Notes on antibody mutations against a DUF951 domain-containing protein

Target, a DUF951 domain-containing protein from Bacillota: MGPIQYHLNDVVELKKPHPCGNKLWIITRTGIDFGLKCQKCGHRIMIPRKTFERAVKRIVSVAENVADPNH

Starting binder, an antibody's heavy and light variable domains, each numbered sequentially: VH: QVQLLESGGGLVQPGRSLRLSCAASGFTLSDYAMHWVRQPPGKGLEWVSGSSRSGSTTVYADSVKGRFTISRDSAKNSLHLQMNSLRVEDTALYYCAKIGFSVTRVSPSLQAEGIWGQGTMVTVSS VL: AIRMTQSPSSLSASVGDRVTITCRASQSIYYLLNWYQQKPGKAPNLLIYAADLLRSGVPSRFSGSGSGTDFTLTISSLQPEDFATYYCQQTRKTPFTFGGGTKVEIK

In silico complex, binder last:
Amino acid sequence: MGPIQYHLNDVVELKKPHPCGNKLWIITRTGIDFGLKCQKCGHRIMIPRKTFERAVKRIVSVAENVADPNH
Amino acid sequence: QVQLLESGGGLVQPGRSLRLSCAASGFTLSDYAMHWVRQPPGKGLEWVSGSSRSGSTTVYADSVKGRFTISRDSAKNSLHLQMNSLRVEDTALYYCAKIGFSVTRVSPSLQAEGIWGQGTMVTVSS
Amino acid sequence: AIRMTQSPSSLSASVGDRVTITCRASQSIYYLLNWYQQKPGKAPNLLIYAADLLRSGVPSRFSGSGSGTDFTLTISSLQPEDFATYYCQQTRKTPFTFGGGTKVEIK
């Protein structure tokens, strides 16, 4: 299987919940750093790509749900 | 409260055209990818077509490619399916559906996932 | 296109029974699988998304599991309102194909 690609507005589940109790985050920025917004409370963070990739449990939804995942 | 309402179905002869509409209320269609799904009487579900949020990407099942065109009307908050060169095999109940999450939501109580209309019946018969 | 094979195609069960429905994808779809319930004359109703996340308002007797290619919907104690047809759908890659359905009937 190829590597997982992440896109703007994808929803991911992280391994550890946000302090508000939610695990679901919206990707707001991709690249060397990832921007994330908590789906429950809206809190935003920026983390390095490697930190993000270690923290992700899984992709929950693909933002467009209509294929063209490559950039 | 959110709702999708399909219209434009009917009885037509093979080779003719129909245009289906799907009106959204309670939410803005341009925030979501949208889909058409059909169900022949007594049979299972078949995905037909999808449109990205902006409408810039459109995709089709092989069985309808080249005959059906999905489009949006942002002014009317509506989704459309132009169905040309209809065949008997296109006979089905056609649903408009939102399948994905809302990327603008911040509340876990918002029920944006899995919103389907009631469907509009298309019958293609000689 | 990713083929979705759903089994059984039908089953008979009694109220209170544990019911298990399976769905297999022809290639990995990670966790990108929805489960739907459909009653006669009604639109499909989303029960589970991302393989195991319950939609808000869905009874806790419904659960999903699996990843990759093999997925399961479980109803822990069947209720009278659960007699319906169930569909899986992969949402990884267009065309977003459905399983053939499982009709759950009262014994």
């Amino acid at each position: 299987m190829g590597p997982i690609q992440y896109h703007l507005n994808d929803v991911v589940e992280l391994k550890k919940p946000h302090p508000c109790g939610n695990k679901l985050w919206i990707i707001t920025r991709t690249g060397i750093d990832f921007g994330l917004k908590c789906q429950k409370c809206g809190h935003r963070i920026m983390i390095p790509r490697k930190t993000f990739e270690r923290a992700v449990k899984r992709i929950v939804s693909v933002a467009e749900n209509v294929a063209d995942p490559n950039h | 409260q959110v709702q999708l309402l399909e219209s434009g179905g009917g009885l037509v002869q093979p080779g003719r055209s129909l245009r289906l509409s799907c009106a959204a209320s309670g939410f803005t269609l341009s925030d979501y990818a949208m889909h058409w799904v059909r169900q022949p009487p007594g049979k299972g579900l078949e995905w037909v077509s999808g449109s990205s949020r902006s409408g810039s990407t459109t995709v089709y099942a092989d069985s309808v490619k080249g005959r059906f065109t999905i489009s949006r009307d942002s002014a009317k908050n509506s989704l459309h399916l132009q169905m040309n060169s209809l065949r008997v095999e296109d006979t089905a109940l056609y649903y408009c559906a939102k399948i994905g999450f809302s990327v603008t939501r911040v509340s876990p109580s918002l029920q944006a996932e899995g919103i389907w209309g009631q469907g509009t019946m298309v019958t293609v018969s000689s | 296109a990713i083929r979705m094979t759903q089994s059984p195609s039908s089953l008979s069960a009694s109220v209170g029974d544990r019911v298990t429905i399976t769905c297999r994808a022809s290639q990995s779809i990670y966790y990108l699988l929805n489960w739907y319930q459909q009653k006669p004359g009604k639109a499909p109703n989303l029960l589970i998304y991302a393989a195991d996340l319950l939609r808000s308002g869905v009874p806790s007797r419904f659960s999903g599991s699996g990843s990759g290619t093999d997925f399961t919907l479980t109803i822990s104690s069947l209720q009278p309102e659960d007699f319906a047809t169930y569909y899986c759908q992969q949402t990884r890659k267009t065309p977003f194909t459905f399983g053939g359905g499982t009709k759950v009937e009262i014994k």

All structures and binding outcomes in these notes were computed; none was measured in the laboratory.

Step 1. The first mutation was heavy V106M, in the third heavy-chain loop (CDR-H3). The starting binder, which served as the first reference, had no reliably predicted placement on the target, so no contact could be assigned to Val106. Computed for V106M: weaker binding to the target. Met106 had no dependable placement either, so the contacts could not explain the result. The reference stayed as it was.

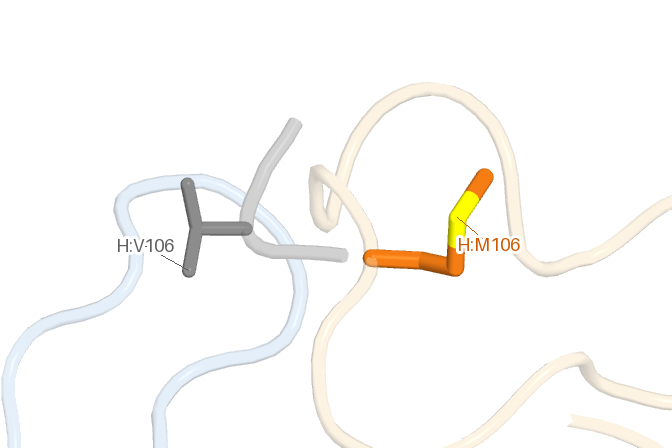
Heavy V106M, with the old side chain in gray and the new one in orange; no target residue (these would be blue) is close enough to be drawn. The close-ups each come from a single predicted structure, whose polar contacts are dashed; a bond that most other predictions lack is treated as absent in the text.

Step 2. The same heavy-chain position was changed again, this time by V106L. Val106 still had no assignable contact. The predicted verdict on V106L was reduced binding. Leucine is only slightly larger than valine and equally greasy, but with no trustworthy placement of the complex the cause stayed open. Val106 was kept.

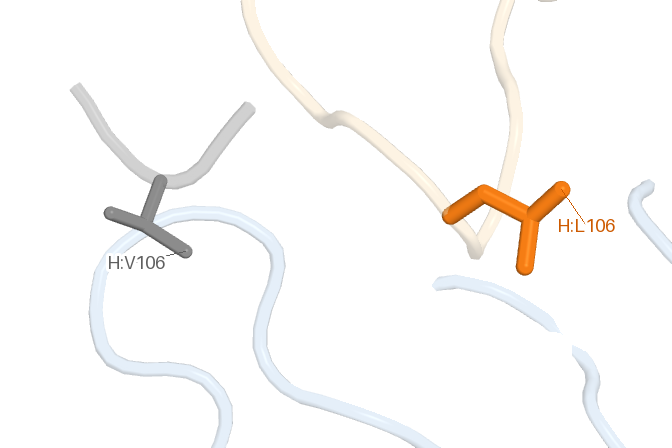
Heavy V106L, with no target residue close enough to be drawn.

Step 3. Three mutations came together: heavy S52R in CDR-H2, heavy F101Y in CDR-H3 and light S28N in CDR-L1. None of the old residues had an assignable contact. The S52R/F101Y/S28N variant was predicted to bind the target less tightly than the reference. The new residues could not be placed with confidence, and nothing separated the effect of one mutation from the others. All three were dropped.

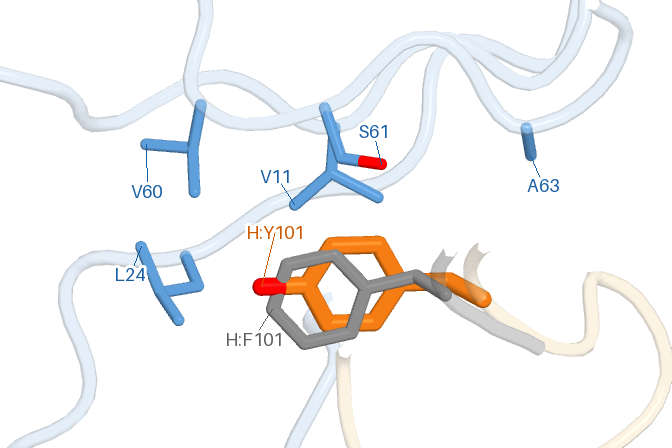
Heavy F101Y, with target residues Val11, Leu24, Val60, Ser61 and Ala63.

Step 4. The next set was heavy S51T and T57K, both in CDR-H2, with light Y31L in CDR-L1. Again the old residues had no assignable contacts. As for S51T/T57K/Y31L, the binder was predicted to end up binding worse. The model still offered no dependable interface, so the loss could not be traced to the new lysine, the missing aromatic ring or the extra methyl group. The reference was unchanged.

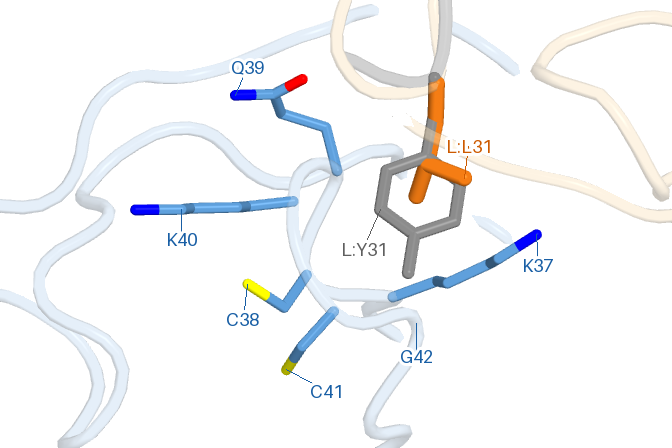
Light Y31L, with target residues Lys37, Cys38, Gln39, Lys40, Cys41 and Gly42.

Step 5. This set joined heavy A33Q in CDR-H1 to light Y30W in CDR-L1 and light K93R in CDR-L3. The old residues had no assignable contacts. Predicted affinity class for A33Q/Y30W/K93R: improved. Gln33 now lay against target Glu64, Arg93 hydrogen-bonded to target Asn70, and Trp30 only grazed target Ile59 and Val62. The longer polar side chains probably helped by reaching polar target residues, though the three mutations were not tested apart. All three were carried forward into a new reference.

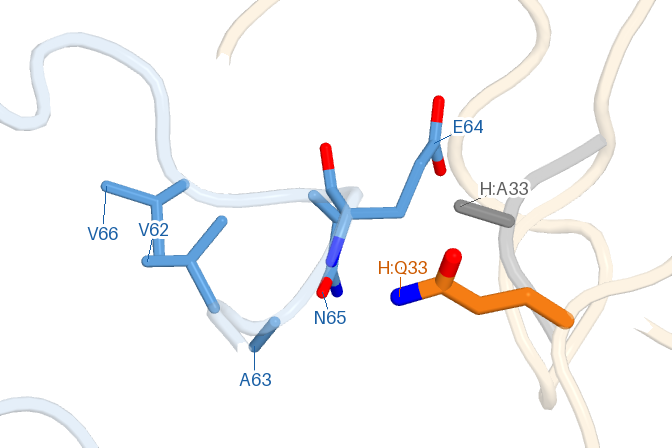
Heavy A33Q, with target residues Val62, Ala63, Glu64, Asn65 and Val66.

Step 6. Two CDR-H2 mutations followed, heavy R53K and T57R. In the reference, Arg53 lightly touched target Asn9, and Thr57 had no lasting contact. Per the model, R53K/T57R probably impaired recognition of the target. The predicted placement was no longer reliable, so neither Lys53 nor Arg57 could be given a contact, and the contacts did not explain the loss. The reference from step 5 remained.

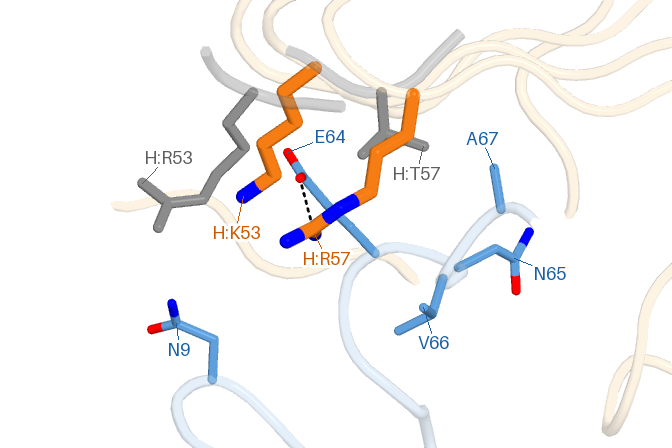
Heavy R53K and T57R, with target residues Asn9, Glu64, Asn65, Val66 and Ala67.

Step 7. Light P95G altered CDR-L3 at a proline that had no lasting contact with the target. Computed for P95G: tighter binding to the target. Gly95 made no lasting contact either, and heavy Val106 lost its packing against target Lys40 and Cys41. The contacts therefore did not account for the gain; the extra backbone freedom of glycine may have let the loop settle better. P95G was carried forward.

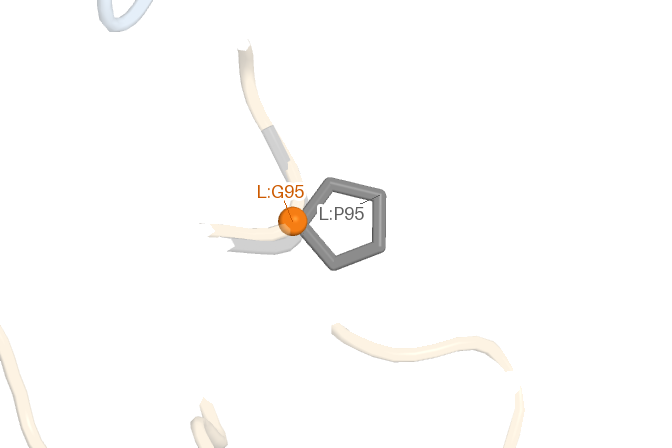
Light P95G, with no target residue close enough to be drawn.

Step 8. The mutations were heavy R53G in CDR-H2, heavy T104V in CDR-H3 and light Y31E in CDR-L1. In the new reference, Arg53 formed a salt bridge, a backbone hydrogen bond and packing contacts with target Glu64. Thr104 brushed target Lys37, and Tyr31 lay against target Arg58. The predicted verdict on R53G/T104V/Y31E was reduced binding. Gly53 and Val104 had no lasting contact, while Glu31 stayed against Arg58. Elsewhere, heavy Gln33 lost its hydrogen bonds to the backbone of target Asn65 and Val66, and light Tyr49 lost its packing on target Val60. Glycine has no side chain to offer Glu64, which may be part of the cause, but the mutations were not separated. None was kept.

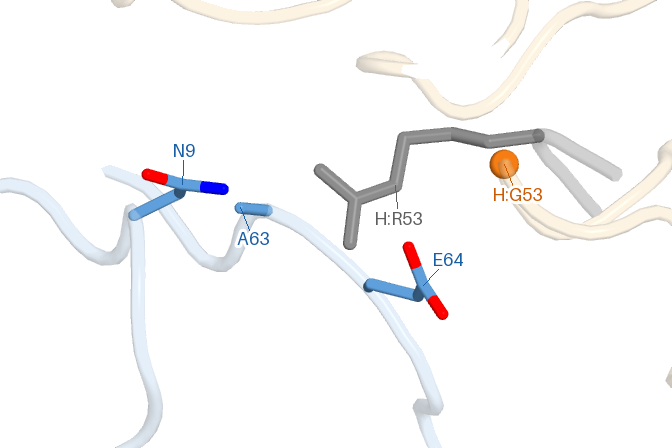
Heavy R53G, with target residues Asn9, Ala63 and Glu64.

Step 9. Heavy R53K was tried with heavy S102L, in CDR-H3. Arg53 held target Glu64 as described in step 8, and Ser102 had no lasting contact. The R53K/S102L variant was predicted to bind the target less tightly than the reference. Lys53 still packed against Glu64 but without the salt bridge or backbone hydrogen bond, and Leu102 found no lasting partner. The weaker hold on Glu64 may have contributed, though the pair was not split. The reference stayed.

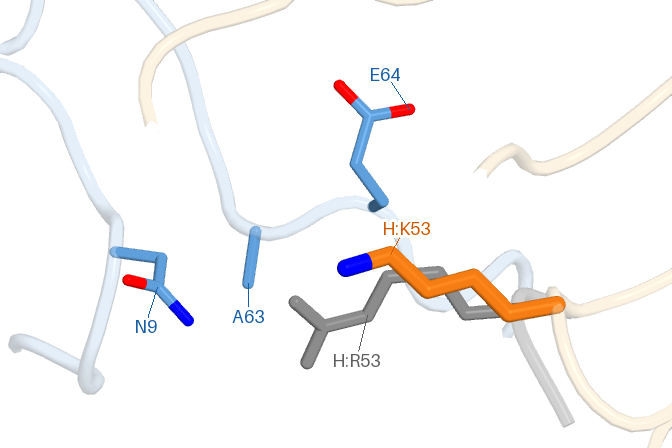
Heavy R53K, with target residues Asn9, Ala63 and Glu64.

Step 10. Three CDR-H2 mutations were combined: heavy R53K, T57R and V59A. Arg53 held target Glu64, Thr57 packed against target Val66 and Ala67, and Val59 packed against Val66. As for R53K/T57R/V59A, the binder was predicted to end up binding better. Arg57 kept Val66 and added a salt bridge with target Asp68, while Lys53 merely grazed target Asn9 and Ala59 grazed Val66 and Ala67. Light Thr94 gained a hydrogen bond to the backbone of Ala67. The new pairing of opposite charges at Asp68 probably helped, but no single mutation can claim the gain. All three were carried forward.

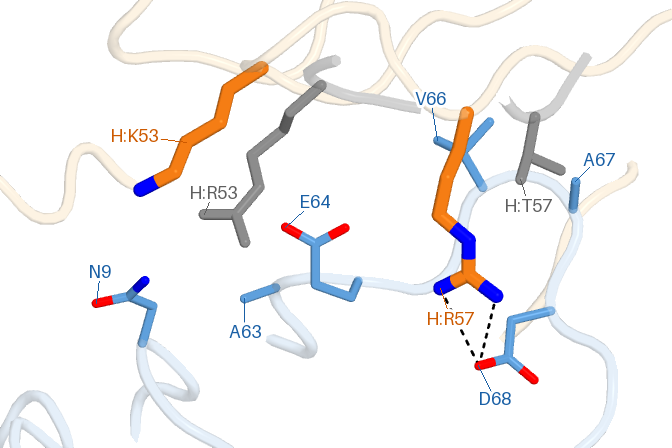
Heavy R53K and T57R, with target residues Asn9, Ala63, Glu64, Val66, Ala67 and Asp68.

Step 11. Heavy K53R restored the earlier arginine, alongside light Y31F. Lys53 only grazed target Asn9, and Tyr31 lay against target Arg58. Predicted affinity class for K53R/Y31F: unaltered. Arg53 regained a salt bridge with target Glu64, and Phe31 stayed on Arg58. Phenylalanine keeps the aromatic ring and loses only the hydroxyl, which may be why that contact survived. Neither mutation was adopted.

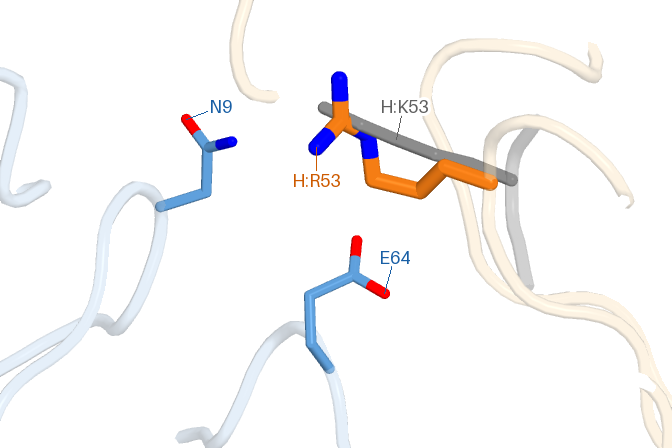
Heavy K53R, with target residues Asn9 and Glu64.

Step 12. Heavy R105Q, in CDR-H3, replaced an arginine with no lasting contact. Per the model, R105Q probably left recognition of the target intact. Gln105 just reached target Lys37, while heavy Phe101 lost its packing on target Leu24. Since Arg105 had no steady partner, removing its charge probably cost little. The reference did not change.

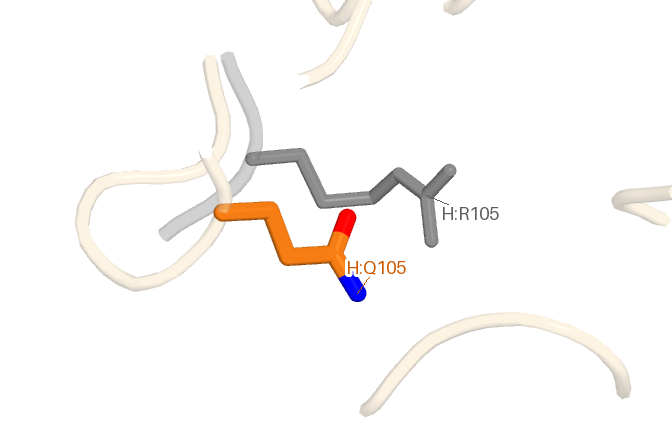
Heavy R105Q, with no target residue close enough to be drawn.

Step 13. Heavy R105Q returned, now with heavy S102L. Ser102 grazed target Ile26, and Arg105 had no lasting contact. Computed for S102L/R105Q: tighter binding to the target. Neither Leu102 nor Gln105 made a lasting contact; the one gain was heavy Ser52 packing against target Glu64. That hardly explains the improvement. R105Q alone had been neutral, so the gain depended on S102L, either by itself or in combination. Both were carried forward.

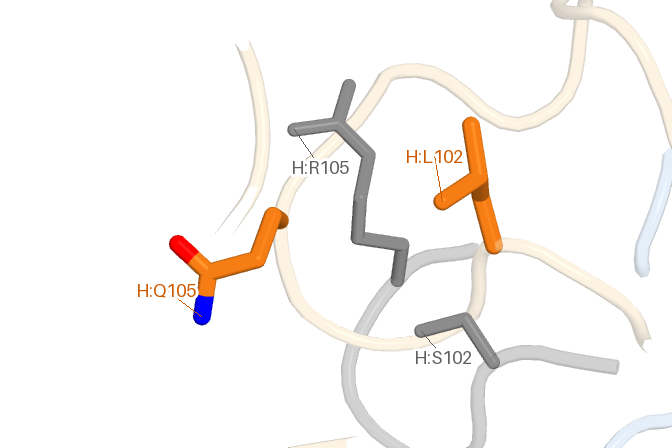
Heavy S102L and R105Q, with no target residue close enough to be drawn.

Step 14. The set was heavy S56D in CDR-H2 with heavy F101D and V103G in CDR-H3. Ser56 had no lasting contact. Phe101 packed against target Val11, Gln39, Val60 and Ser61. Val103 packed against target Asn9 and Ile26, and its backbone hydrogen-bonded to Lys37. The predicted verdict on S56D/F101D/V103G was unchanged binding. Asp56 touched nothing lasting, and Asp101 and Gly103 made only slight contacts. Gln33 lost its contacts with Glu64, Asn65 and Val66, but Leu102 gained packing on Val11 and Ser61 and a backbone hydrogen bond to Ser61. These new contacts may have offset the losses. The reference was retained.

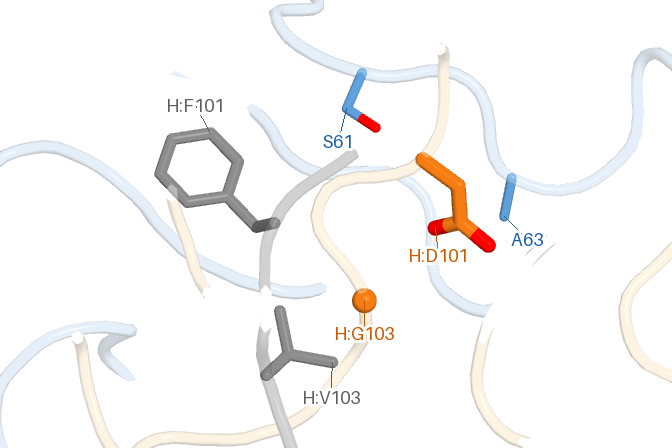
Heavy F101D and V103G, with target residues Ser61 and Ala63.

Step 15. Heavy G50N and A59L, in CDR-H2, were joined by light R92K in CDR-L3. Gly50 grazed target Val66, Ala59 grazed Val66 and Ala67, and the backbone of Arg92 hydrogen-bonded to target Asn65. The G50N/A59L/R92K variant was predicted to bind the target far less tightly than the reference. The binder shifted on the target: Leu59 packed against Ala67, Asn50 had no lasting contact, Lys92 only grazed Val62, and Gln33 lost its hydrogen bonds to Asn65 and Val66. The added bulk at 50 and 59 may have forced the shift, but the mutations were not separated. None was kept.

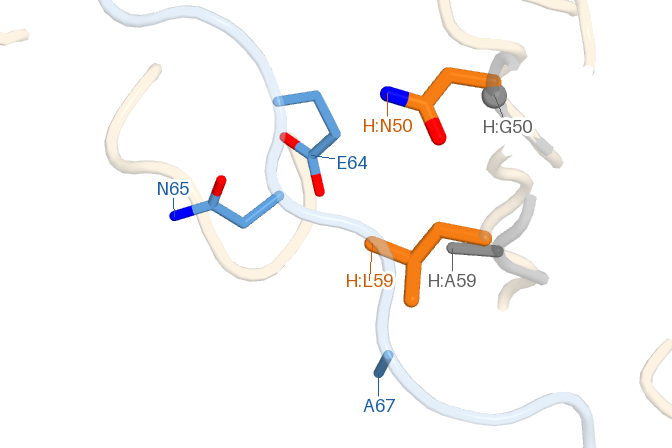
Heavy G50N and A59L, with target residues Glu64, Asn65 and Ala67.

Step 16. Heavy F101D was now tested alone, against the same Phe101 contacts with target Val11, Gln39, Val60 and Ser61. As for F101D, the binder was predicted to end up binding far worse. Asp101 only grazed Ser61, Val62 and Ala63, and Gln33 again lost its contacts with Glu64, Asn65 and Val66. Leu102 gained packing on Val60 and Ser61, and the backbone of Gly100 a hydrogen bond to Ser61, without making up the loss. A small charged side chain is probably a poor substitute for a large aromatic one here; in step 14 the accompanying mutations must have compensated. Phe101 was kept.

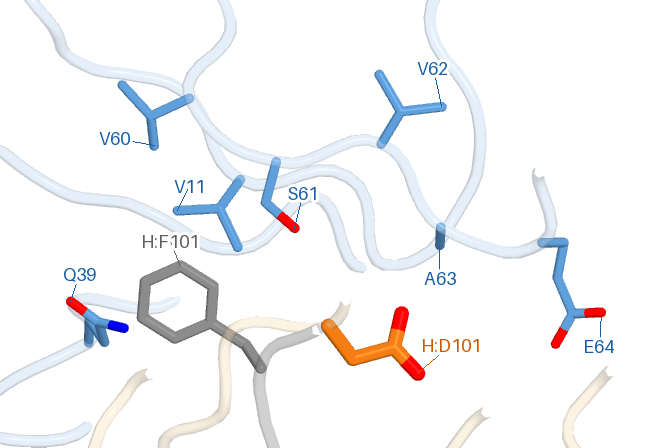
Heavy F101D, with target residues Val11, Gln39, Val60, Ser61, Val62, Ala63 and Glu64.

The overall best was therefore the reference from step 13, predicted to bind far better than the starting binder. It carries heavy A33Q, R53K, T57R, V59A, S102L and R105Q, and light Y30W, K93R and P95G.

Final binder: VH: QVQLLESGGGLVQPGRSLRLSCAASGFTLSDYQMHWVRQPPGKGLEWVSGSSKSGSRTAYADSVKGRFTISRDSAKNSLHLQMNSLRVEDTALYYCAKIGFLVTQVSPSLQAEGIWGQGTMVTVSS VL: AIRMTQSPSSLSASVGDRVTITCRASQSIWYLLNWYQQKPGKAPNLLIYAADLLRSGVPSRFSGSGSGTDFTLTISSLQPEDFATYYCQQTRRTGFTFGGGTKVEIK

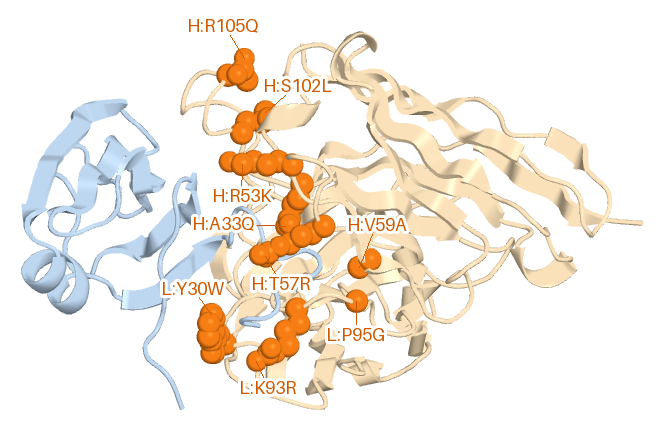
The whole final complex, with the target in pale blue, the binder in pale orange and the side chains that differ from the start as orange spheres.

What this target wants from a binder. The predictions favor an aromatic residue at heavy 101, where Phe101 covers target Val11 and Val60; aspartate alone there was costly. They favor a polar side chain such as Gln33, which reaches target Glu64, Asn65 and Val66. Near the acidic residues they favor basic side chains: Arg57 pairs with Asp68, and position 53 seems to accept lysine or arginine beside Glu64, while glycine appeared only in a losing set. Small residues look safer at heavy 50 and 59, though their enlargement was tested only in combination.

On the light chain, greasy and aromatic residues (Leu32, Tyr49, Leu53) cover target Leu24 and Val60, Asp52 pairs with target Arg58, and an aromatic ring at 31 rests on Arg58. In CDR-L3, the backbones of Thr91 and Arg92 hold target Asn65, and Gly95 was favored over proline. The benefit of heavy Leu102, and of Val106 over methionine or leucine, remains unexplained by contacts.